The binder covers a largely helical surface of an antibiotic biosynthesis monooxygenase from Streptomyces, where charged side chains surround a small nonpolar patch. All structures and binding effects here are computed, not measured.

Target sequence: MGDMSNRPNAAERATPTALPEPPYYAAIFTSLRTDAASDTGPDDPDGYARTAERLSRLVRDIPGFLGEDFAHTPGGLAVSIAYFSDLAGIERWREHPDHLAAKRRGRARWYERYAIHIARVEQHHEFSRPV

Starting minibinder, 83 residues: SPNLTPEEREFTRQVAEAAERAMEEAKAEGKKVKSLDDLFDVVEEDPLVAAAYEAAEQGDEEGRRKLKLIVQALREFLARENQ

The predicted pose of the binder on its target:
């Protein structure tokens, strides 16, 4: 469980997170959401968006956390990637009490299916369009 | 941590027993339990474990502390299973 689905406000645009030179690790959470997770209007009636925002704040305090990326196709797949300097950071996050509690609630209410992949990143390349 | 109270030691012992039961049930159902994530999945419905989850979800600090104890107990359980 690592879905950090929280949309920035309308004035903010998501961008690939900046990362140091490899090696580092990616915890990849790919999911298909239920209707309960898709209702994230102003009231957030099922609490999905609030939970995702809280987890996004908490993960920043995990030793080894480097950054995260998230993308979601409404009605389709969501992908959350949390990057860590080592596997121990991933384990610390996996075992965090608030993350565990959210994961259980996610299994009960928010996800139809998900998969988790842990990968070691060997190479990276970044491109930014010149200003 | 290094010093658990008698109550905390009893709680972690009970969690280990719940893990034993969940493993036997999973085996009877043909499920493979190989990782800590798998183990969490099969124990989370045990009444003792579920109560800690529910309390933690409501912000109860005792529930959050119990989830940390559950993590420790399950990690030790899995280590013993793997030798």
């Amino acid at each position: 469980m690592g879905d950090m689905s929280n949309r920035p406000n309308a004035a903010e645009r998501a961008t690939p997170t900046a990362l140091p030179e490899p090696p580092y690790y990616a915890a990849i959470f790919t999911s298909l959401r239920t209707d309960a997770a898709s209702d994230t209007g102003p009231d957030d009636p099922d609490g999905y968006a609030r939970t995702a925002e809280r987890l996004s704040r908490l993960v920043r305090d995990i030793p080894g956390f480097l950054g995260e990326d998230f993308a979601h196709t409404p009605g389709g797949l969501a992908v959350s990637i949390a990057y860590f300097s080592d596997l121990a950071g991933i384990e610390r996050w996996r075992e965090h009490p608030d993350h565990l509690a959210a994961k259980r609630r996610g299994r009960a209410r928010w996800y139809e299916r998900y998969a988790i992949h842990i990968a070691r990143v060997e190479q990276h390349h970044e491109f930014s369009r010149p200003v | 941590s290094p010093n658990l109270t008698p109550e905390e030691r009893e709680f972690t012992r009970q969690v280990a027993e719940a893990a034993e039961r969940a493993m036997e049930e999973a085996k009877a159902e043909g499920k493979k339990v190989k990782s800590l994530d798998d183990l969490f999945d099969v124990v989370e419905e045990d009444p003792l474990v579920a109560a800690a989850y529910e309390a933690a979800e409501q912000g109860d600090e005792e529930g959050r502390r119990k989830l940390k104890l559950i993590v420790q107990a399950l990690r030790e359980f899995l280590a013993r299973e793997n030798q």

Residues numbered above 83 are the target's, and the rest are the binder's unless stated otherwise. The baseline is the best design so far, and each variant is built on it.

## Variant 1: Y53W

Tyr53, in helix 3, rests against Leu100, Ala101 and Arg104. With tryptophan, predicted affinity declines from the baseline. No reliable pose emerges, so it is only a guess that the larger ring fits poorly.

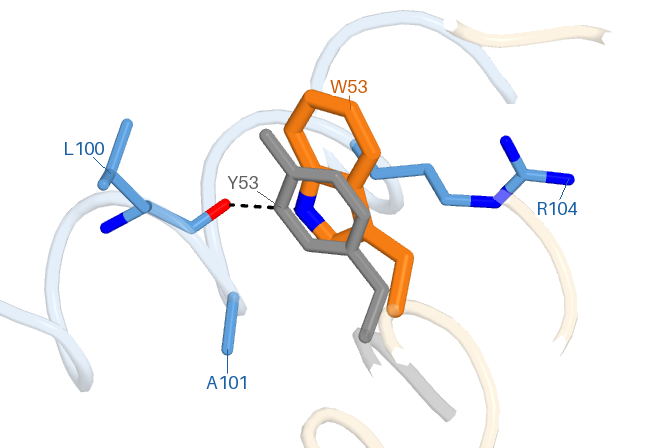
Y53W, with the old side chain gray, the new one orange, and target Leu100, Ala101 and Arg104 blue. Only one of the repeated predictions is pictured each time, with dashes for its possible hydrogen bonds; the text goes by what most predictions agree on, which may be fewer bonds.

## Variant 2: E57I

Glu57, also in helix 3, grazes Ala101 and Arg105. At first pass, isoleucine seems to hurt predicted binding. The binder's placement becomes uncertain, but a nonpolar group may be a poor neighbor for Arg105.

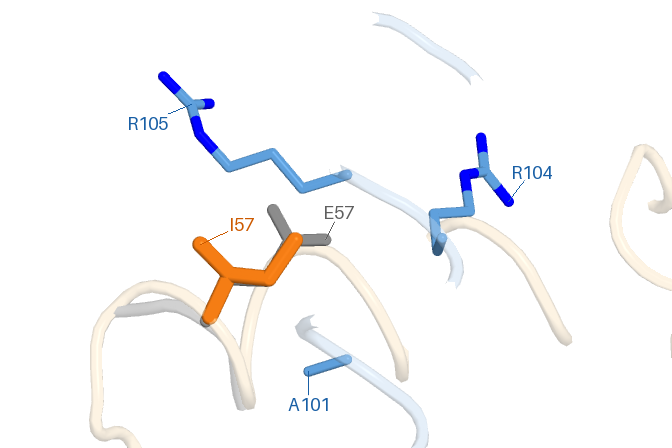
E57I near target Ala101, Arg104 and Arg105.

## Variant 3: E44D, Y53E, K68R

Glu44 in helix 2 touches Arg104 and pairs with Arg107, Tyr53 covers the patch around Leu100, and Lys68 in helix 4 meets Pro97. Relative to the baseline, modelled binding deteriorates. Losing the aromatic ring is a plausible cause, though the mutations come together and yield no trustworthy pose.

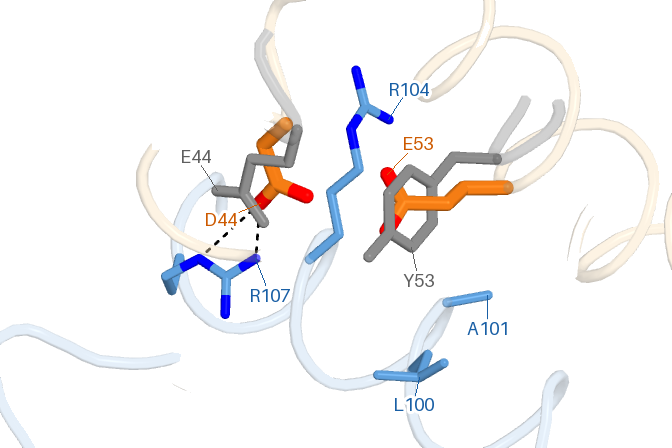
Y53E and E44D with target Leu100, Ala101, Arg104 and Arg107.

## Variant 4: E57D

This mutation shortens Glu57, which only brushes Ala101 and Arg105. The change is predicted to help, and Asp57 joins the baseline. It forms a salt bridge with Arg105, probably because the shorter side chain positions its carboxylate better.

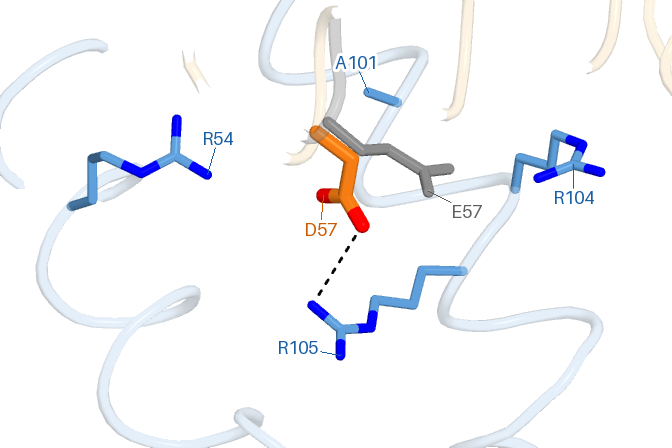
E57D with target Arg54, Ala101, Arg104 and Arg105.

## Variant 5: Y53F

Phenylalanine removes the hydroxyl from the ring lying on Leu100, Ala101 and Arg104. Computed affinity falls below the baseline. The ring keeps those partners and Arg75 gains packing against Glu95, so the contacts don't explain the drop.

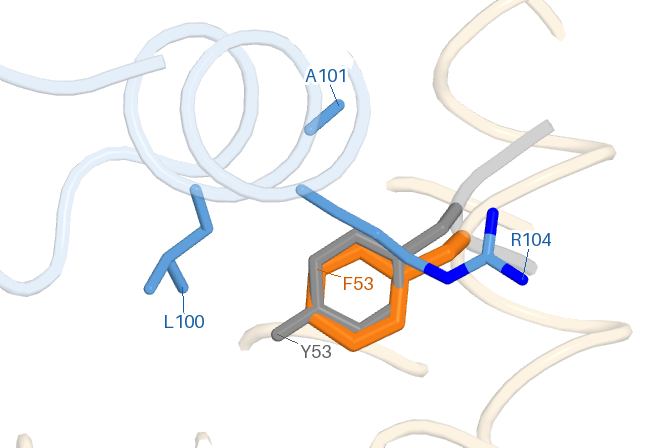
Y53F against target Leu100, Ala101 and Arg104.

## Variant 6: R64Q

Arg64, in helix 4, forms a salt bridge with Asp98. Glutamine seems to hurt predicted binding badly. It hardly reaches Asp98, and a new bridge from Asp41 to Lys103 does not compensate, suggesting that positive charge matters at position 64.

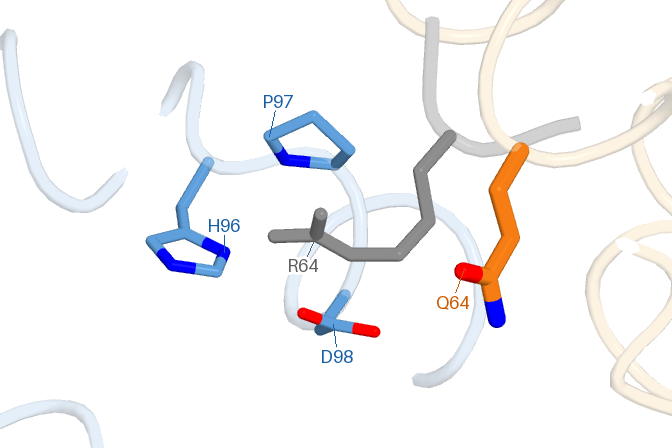
R64Q beside target His96, Pro97 and Asp98.

## Variant 7: F40I, R64K, R75K

Phe40 in helix 2 leans on Leu100, while Arg64 and Arg75 in helix 4 pair with Asp98 and Glu95, respectively. Modelled binding improves on the baseline, and all three mutations carry forward.

Ile40 only skims Leu100. Lys64 keeps the Asp98 bridge and packs against Pro97 and Asp98, while Lys75 lies against Glu95 and bridges to both it and Glu91. The slimmer lysines may fit these acids better, but this variant cannot apportion credit.

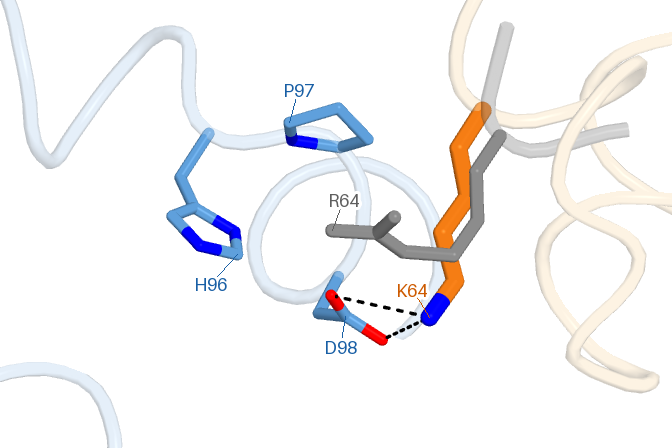
R64K beside target His96, Pro97 and Asp98.

## Variant 8: E44D

Glu44, which lies along Arg104 and pairs with Arg107, is now shortened on its own. The change seems to do essentially nothing to predicted binding, so glutamate stays. Asp44 keeps both interactions and adds a backbone hydrogen bond to Arg104, while Lys64 loses its packing against Asp98. Either acid apparently serves.

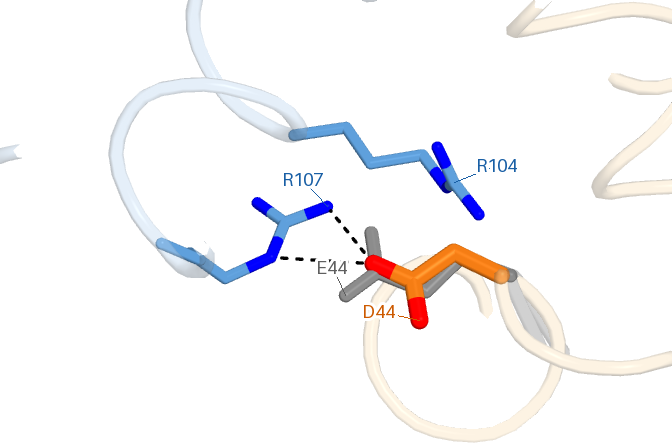
E44D with target Arg104 and Arg107.

## Variant 9: K68P

Lys68 sits against Pro97. With proline in its place, predicted affinity declines steeply. Pro68 still meets Pro97 and Val71 gains Leu100, but Lys64 stops packing against Pro97 and Asp98. Proline lacks the amide hydrogen that helices rely on, so it probably distorts helix 4.

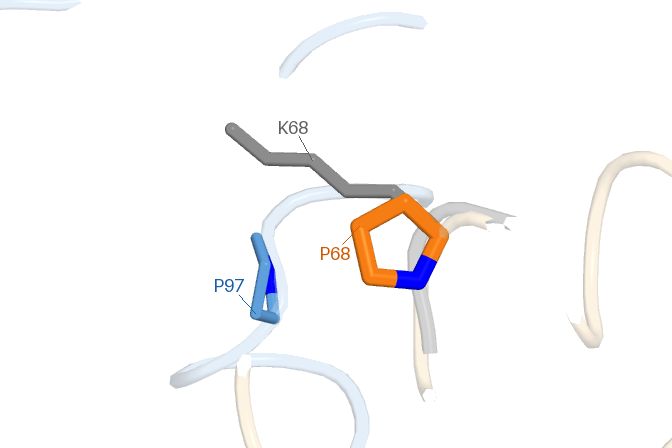
K68P next to target Pro97.

## Variant 10: E54Y

Glu54, in helix 3, makes only glancing contact with Arg104 in this baseline. Tyrosine looks harmful to computed binding. It finds no consistent partner, and Glu44 loses its packing against Arg104. Even a loosely placed acid may be useful near that arginine.

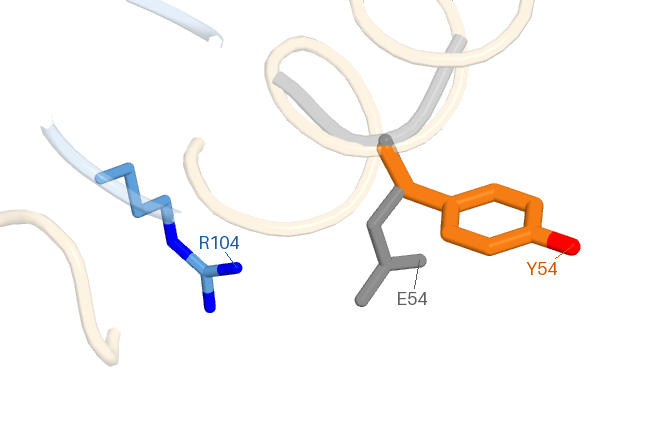
E54Y near target Arg104.

## Variant 11: E44R

This mutation reverses the charge of Glu44, which contacts Arg104 and bridges to Arg107. Against the baseline, modelled binding deteriorates sharply. Arg44 sits close to Arg107, so repulsion likely replaces the attraction that either acid supplies.

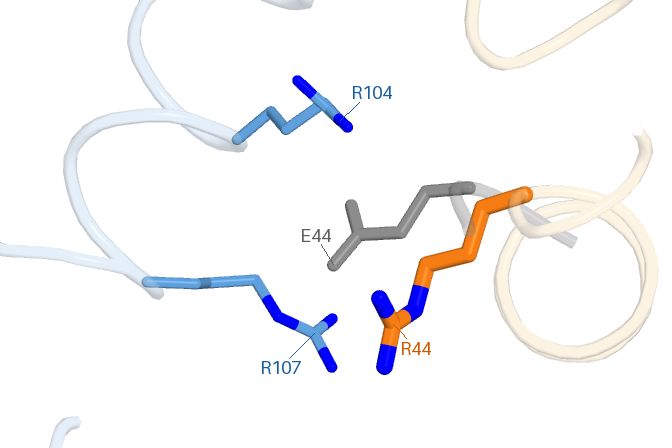
E44R with target Arg104 and Arg107.

## Variant 12: D41A, K64A, V71P

Asp41 in helix 2 pairs with Arg107, Lys64 engages Pro97 and Asp98, and Val71 in helix 4 touches Glu95. The combination is predicted to hurt a great deal.

Ala41 still touches Arg107 and Ala64 grazes Pro97, but neither can form a salt bridge. Pro71 meets Glu95 and Leu100, and Ile40 also settles against Leu100. Lost charge pairing, a proline-strained helix, or both could outweigh that added packing.

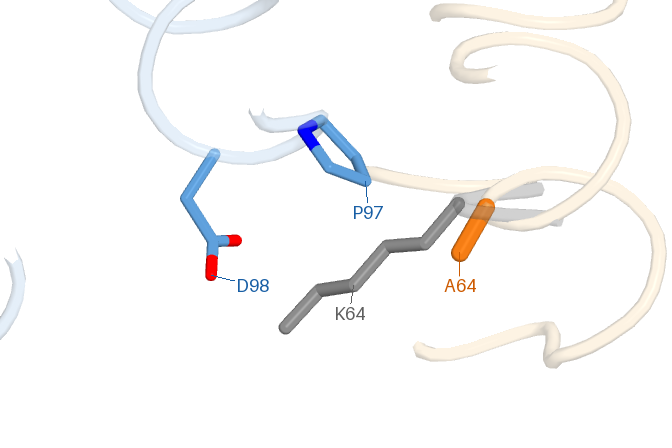
K64A beside target Pro97 and Asp98.

## Variant 13: D37E, D41W, E44Q

Along helix 2, Asp37 bridges to Arg94, and Asp41 and Glu44 both bridge to Arg107. With these mutations, computed affinity drops far below the baseline. There is no dependable pose to inspect, although removing both acids facing Arg107 is a reasonable suspect, as is tryptophan's bulk.

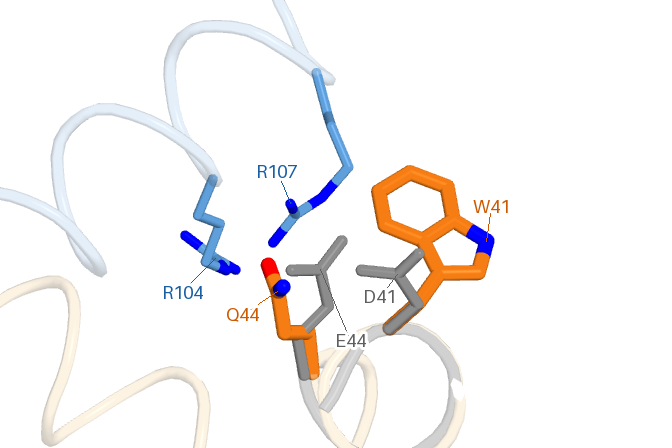
D41W and E44Q laid onto the earlier design's pose, with target Arg104 and Arg107.

## Variant 14: V71K

Val71 nestles against Glu95. On a quick look, lysine seems to damage predicted binding severely, and the binder cannot be placed with confidence. Despite the nearby acid, this spot may be too enclosed for a long, charged side chain.

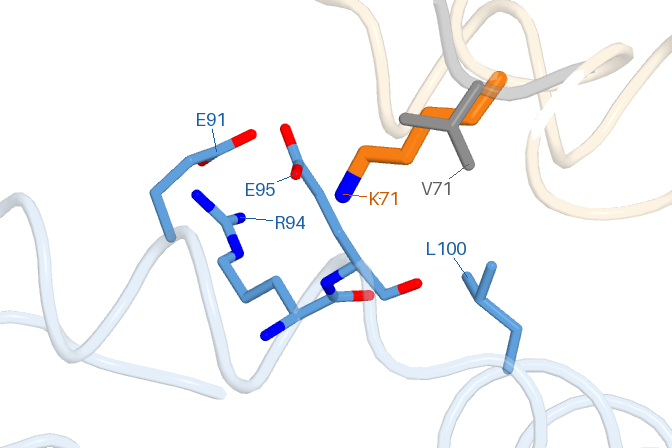
V71K among target Glu91, Arg94, Glu95 and Leu100.

## Variant 15: D41E

Asp41 both packs against Arg107 and forms a salt bridge with it. With glutamate, modelled binding improves, and Glu41 enters the baseline. The packing remains but the bridge disappears, so the contacts leave the gain unexplained.

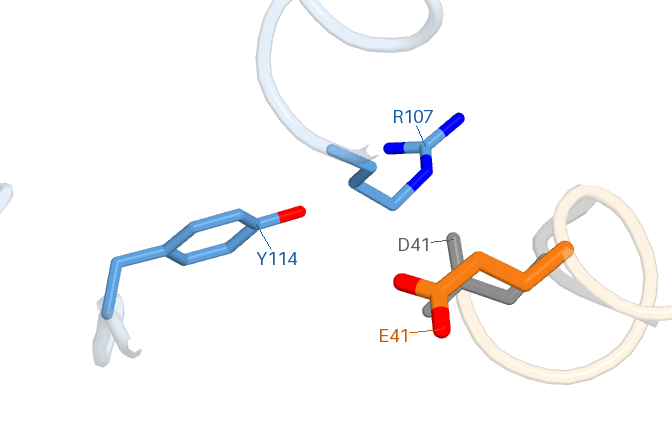
D41E with target Arg107 and Tyr114.

## Variant 16: E8D

Glu8, in helix 1, has no lasting contact with the target. Shortening it seems to leave predicted binding about the same, and the baseline stands. Asp8 has no regular partner either, which probably accounts for the indifference.

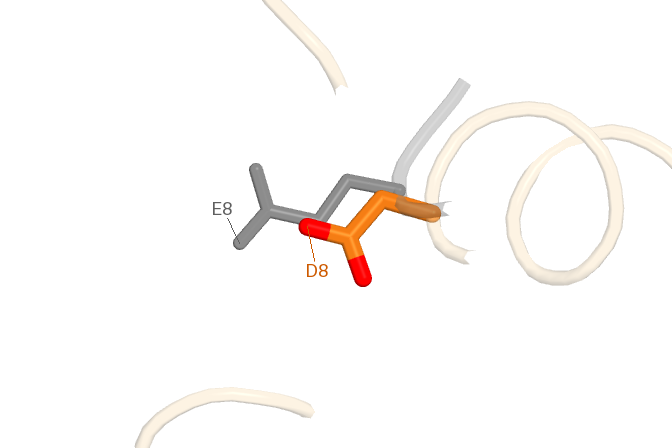
E8D, with no target residue close enough to draw.

## Variant 17: K75R

In the current baseline, Lys75 rests on Glu95 and pairs with its charge. Restoring arginine lowers predicted affinity. Arg75 bridges to Glu91 and Glu95 but lacks the packing against Glu95, and Lys64 loses its packing against Asp98. Close fit may matter more here than an extra bridge.

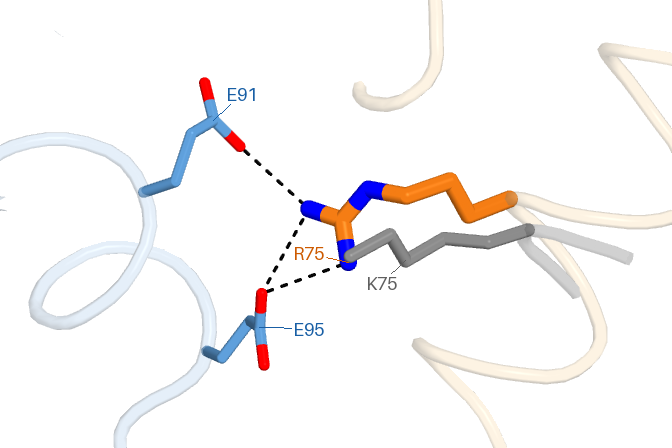
K75R with target Glu91 and Glu95.

## Variant 18: E25K, Y53F, K68I

Glu25 in helix 1 has no stable target partner, Tyr53 covers Leu100, Ala101 and Arg104, and Lys68 touches Pro97. Together the mutations seem to help predicted binding, and all are kept.

Lys25 stays out of contact, Phe53 and Ile68 retain their predecessors' partners, and Glu54 gains a salt bridge with Arg104. Isoleucine may suit the nonpolar ring of Pro97, but no mutation is isolated here, and Y53F alone is unfavorable on an earlier baseline.

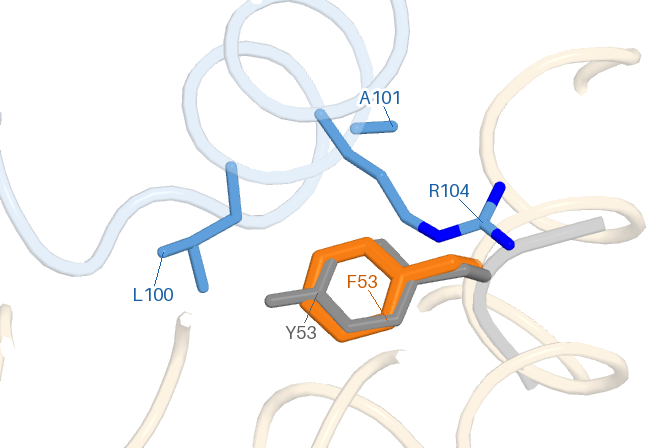
Y53F with target Leu100, Ala101 and Arg104.

## What the predictions favor

Variant 18 is the best design overall, with a confidently modelled interface and far better predicted binding than the start. It carries E25K, F40I, D41E, Y53F, E57D, R64K, K68I and R75K.

Final sequence: SPNLTPEEREFTRQVAEAAERAMEKAKAEGKKVKSLDDLIEVVEEDPLVAAAFEAADQGDEEGKRKLILIVQALKEFLARENQ

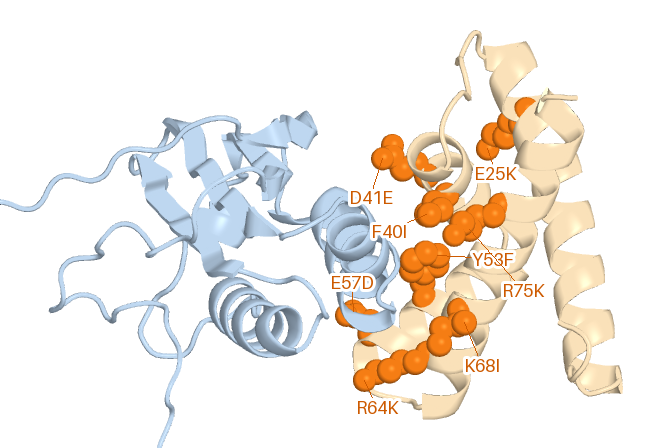
The final complex, with the target pale blue, the binder pale orange, and side chains that differ from the start as orange spheres.

The predictions favor matched charges around a nonpolar center. Helices 2 and 3 present acids to the target's arginines: Asp37 to Arg94, Glu41 and either acid at 44 to Arg107, Glu54 to Arg104, and Asp57 to Arg105. Length counts too, with glutamate preferred at 41 and aspartate at 57. Helix 4 answers the target's acids, with Lys64 at Asp98 and lysine rather than arginine at 75, facing Glu91 and Glu95.

Between these groups, the favored design puts a six-membered aromatic ring at 53 over Leu100, Ala101 and Arg104, sets Leu67 and Ile68 against Pro97, and keeps a compact valine at 71. The predictions argue against tryptophan at 53, lysine at 71, positive charge at 44, neutral replacements at 54, 57 or 64, and proline within helix 4.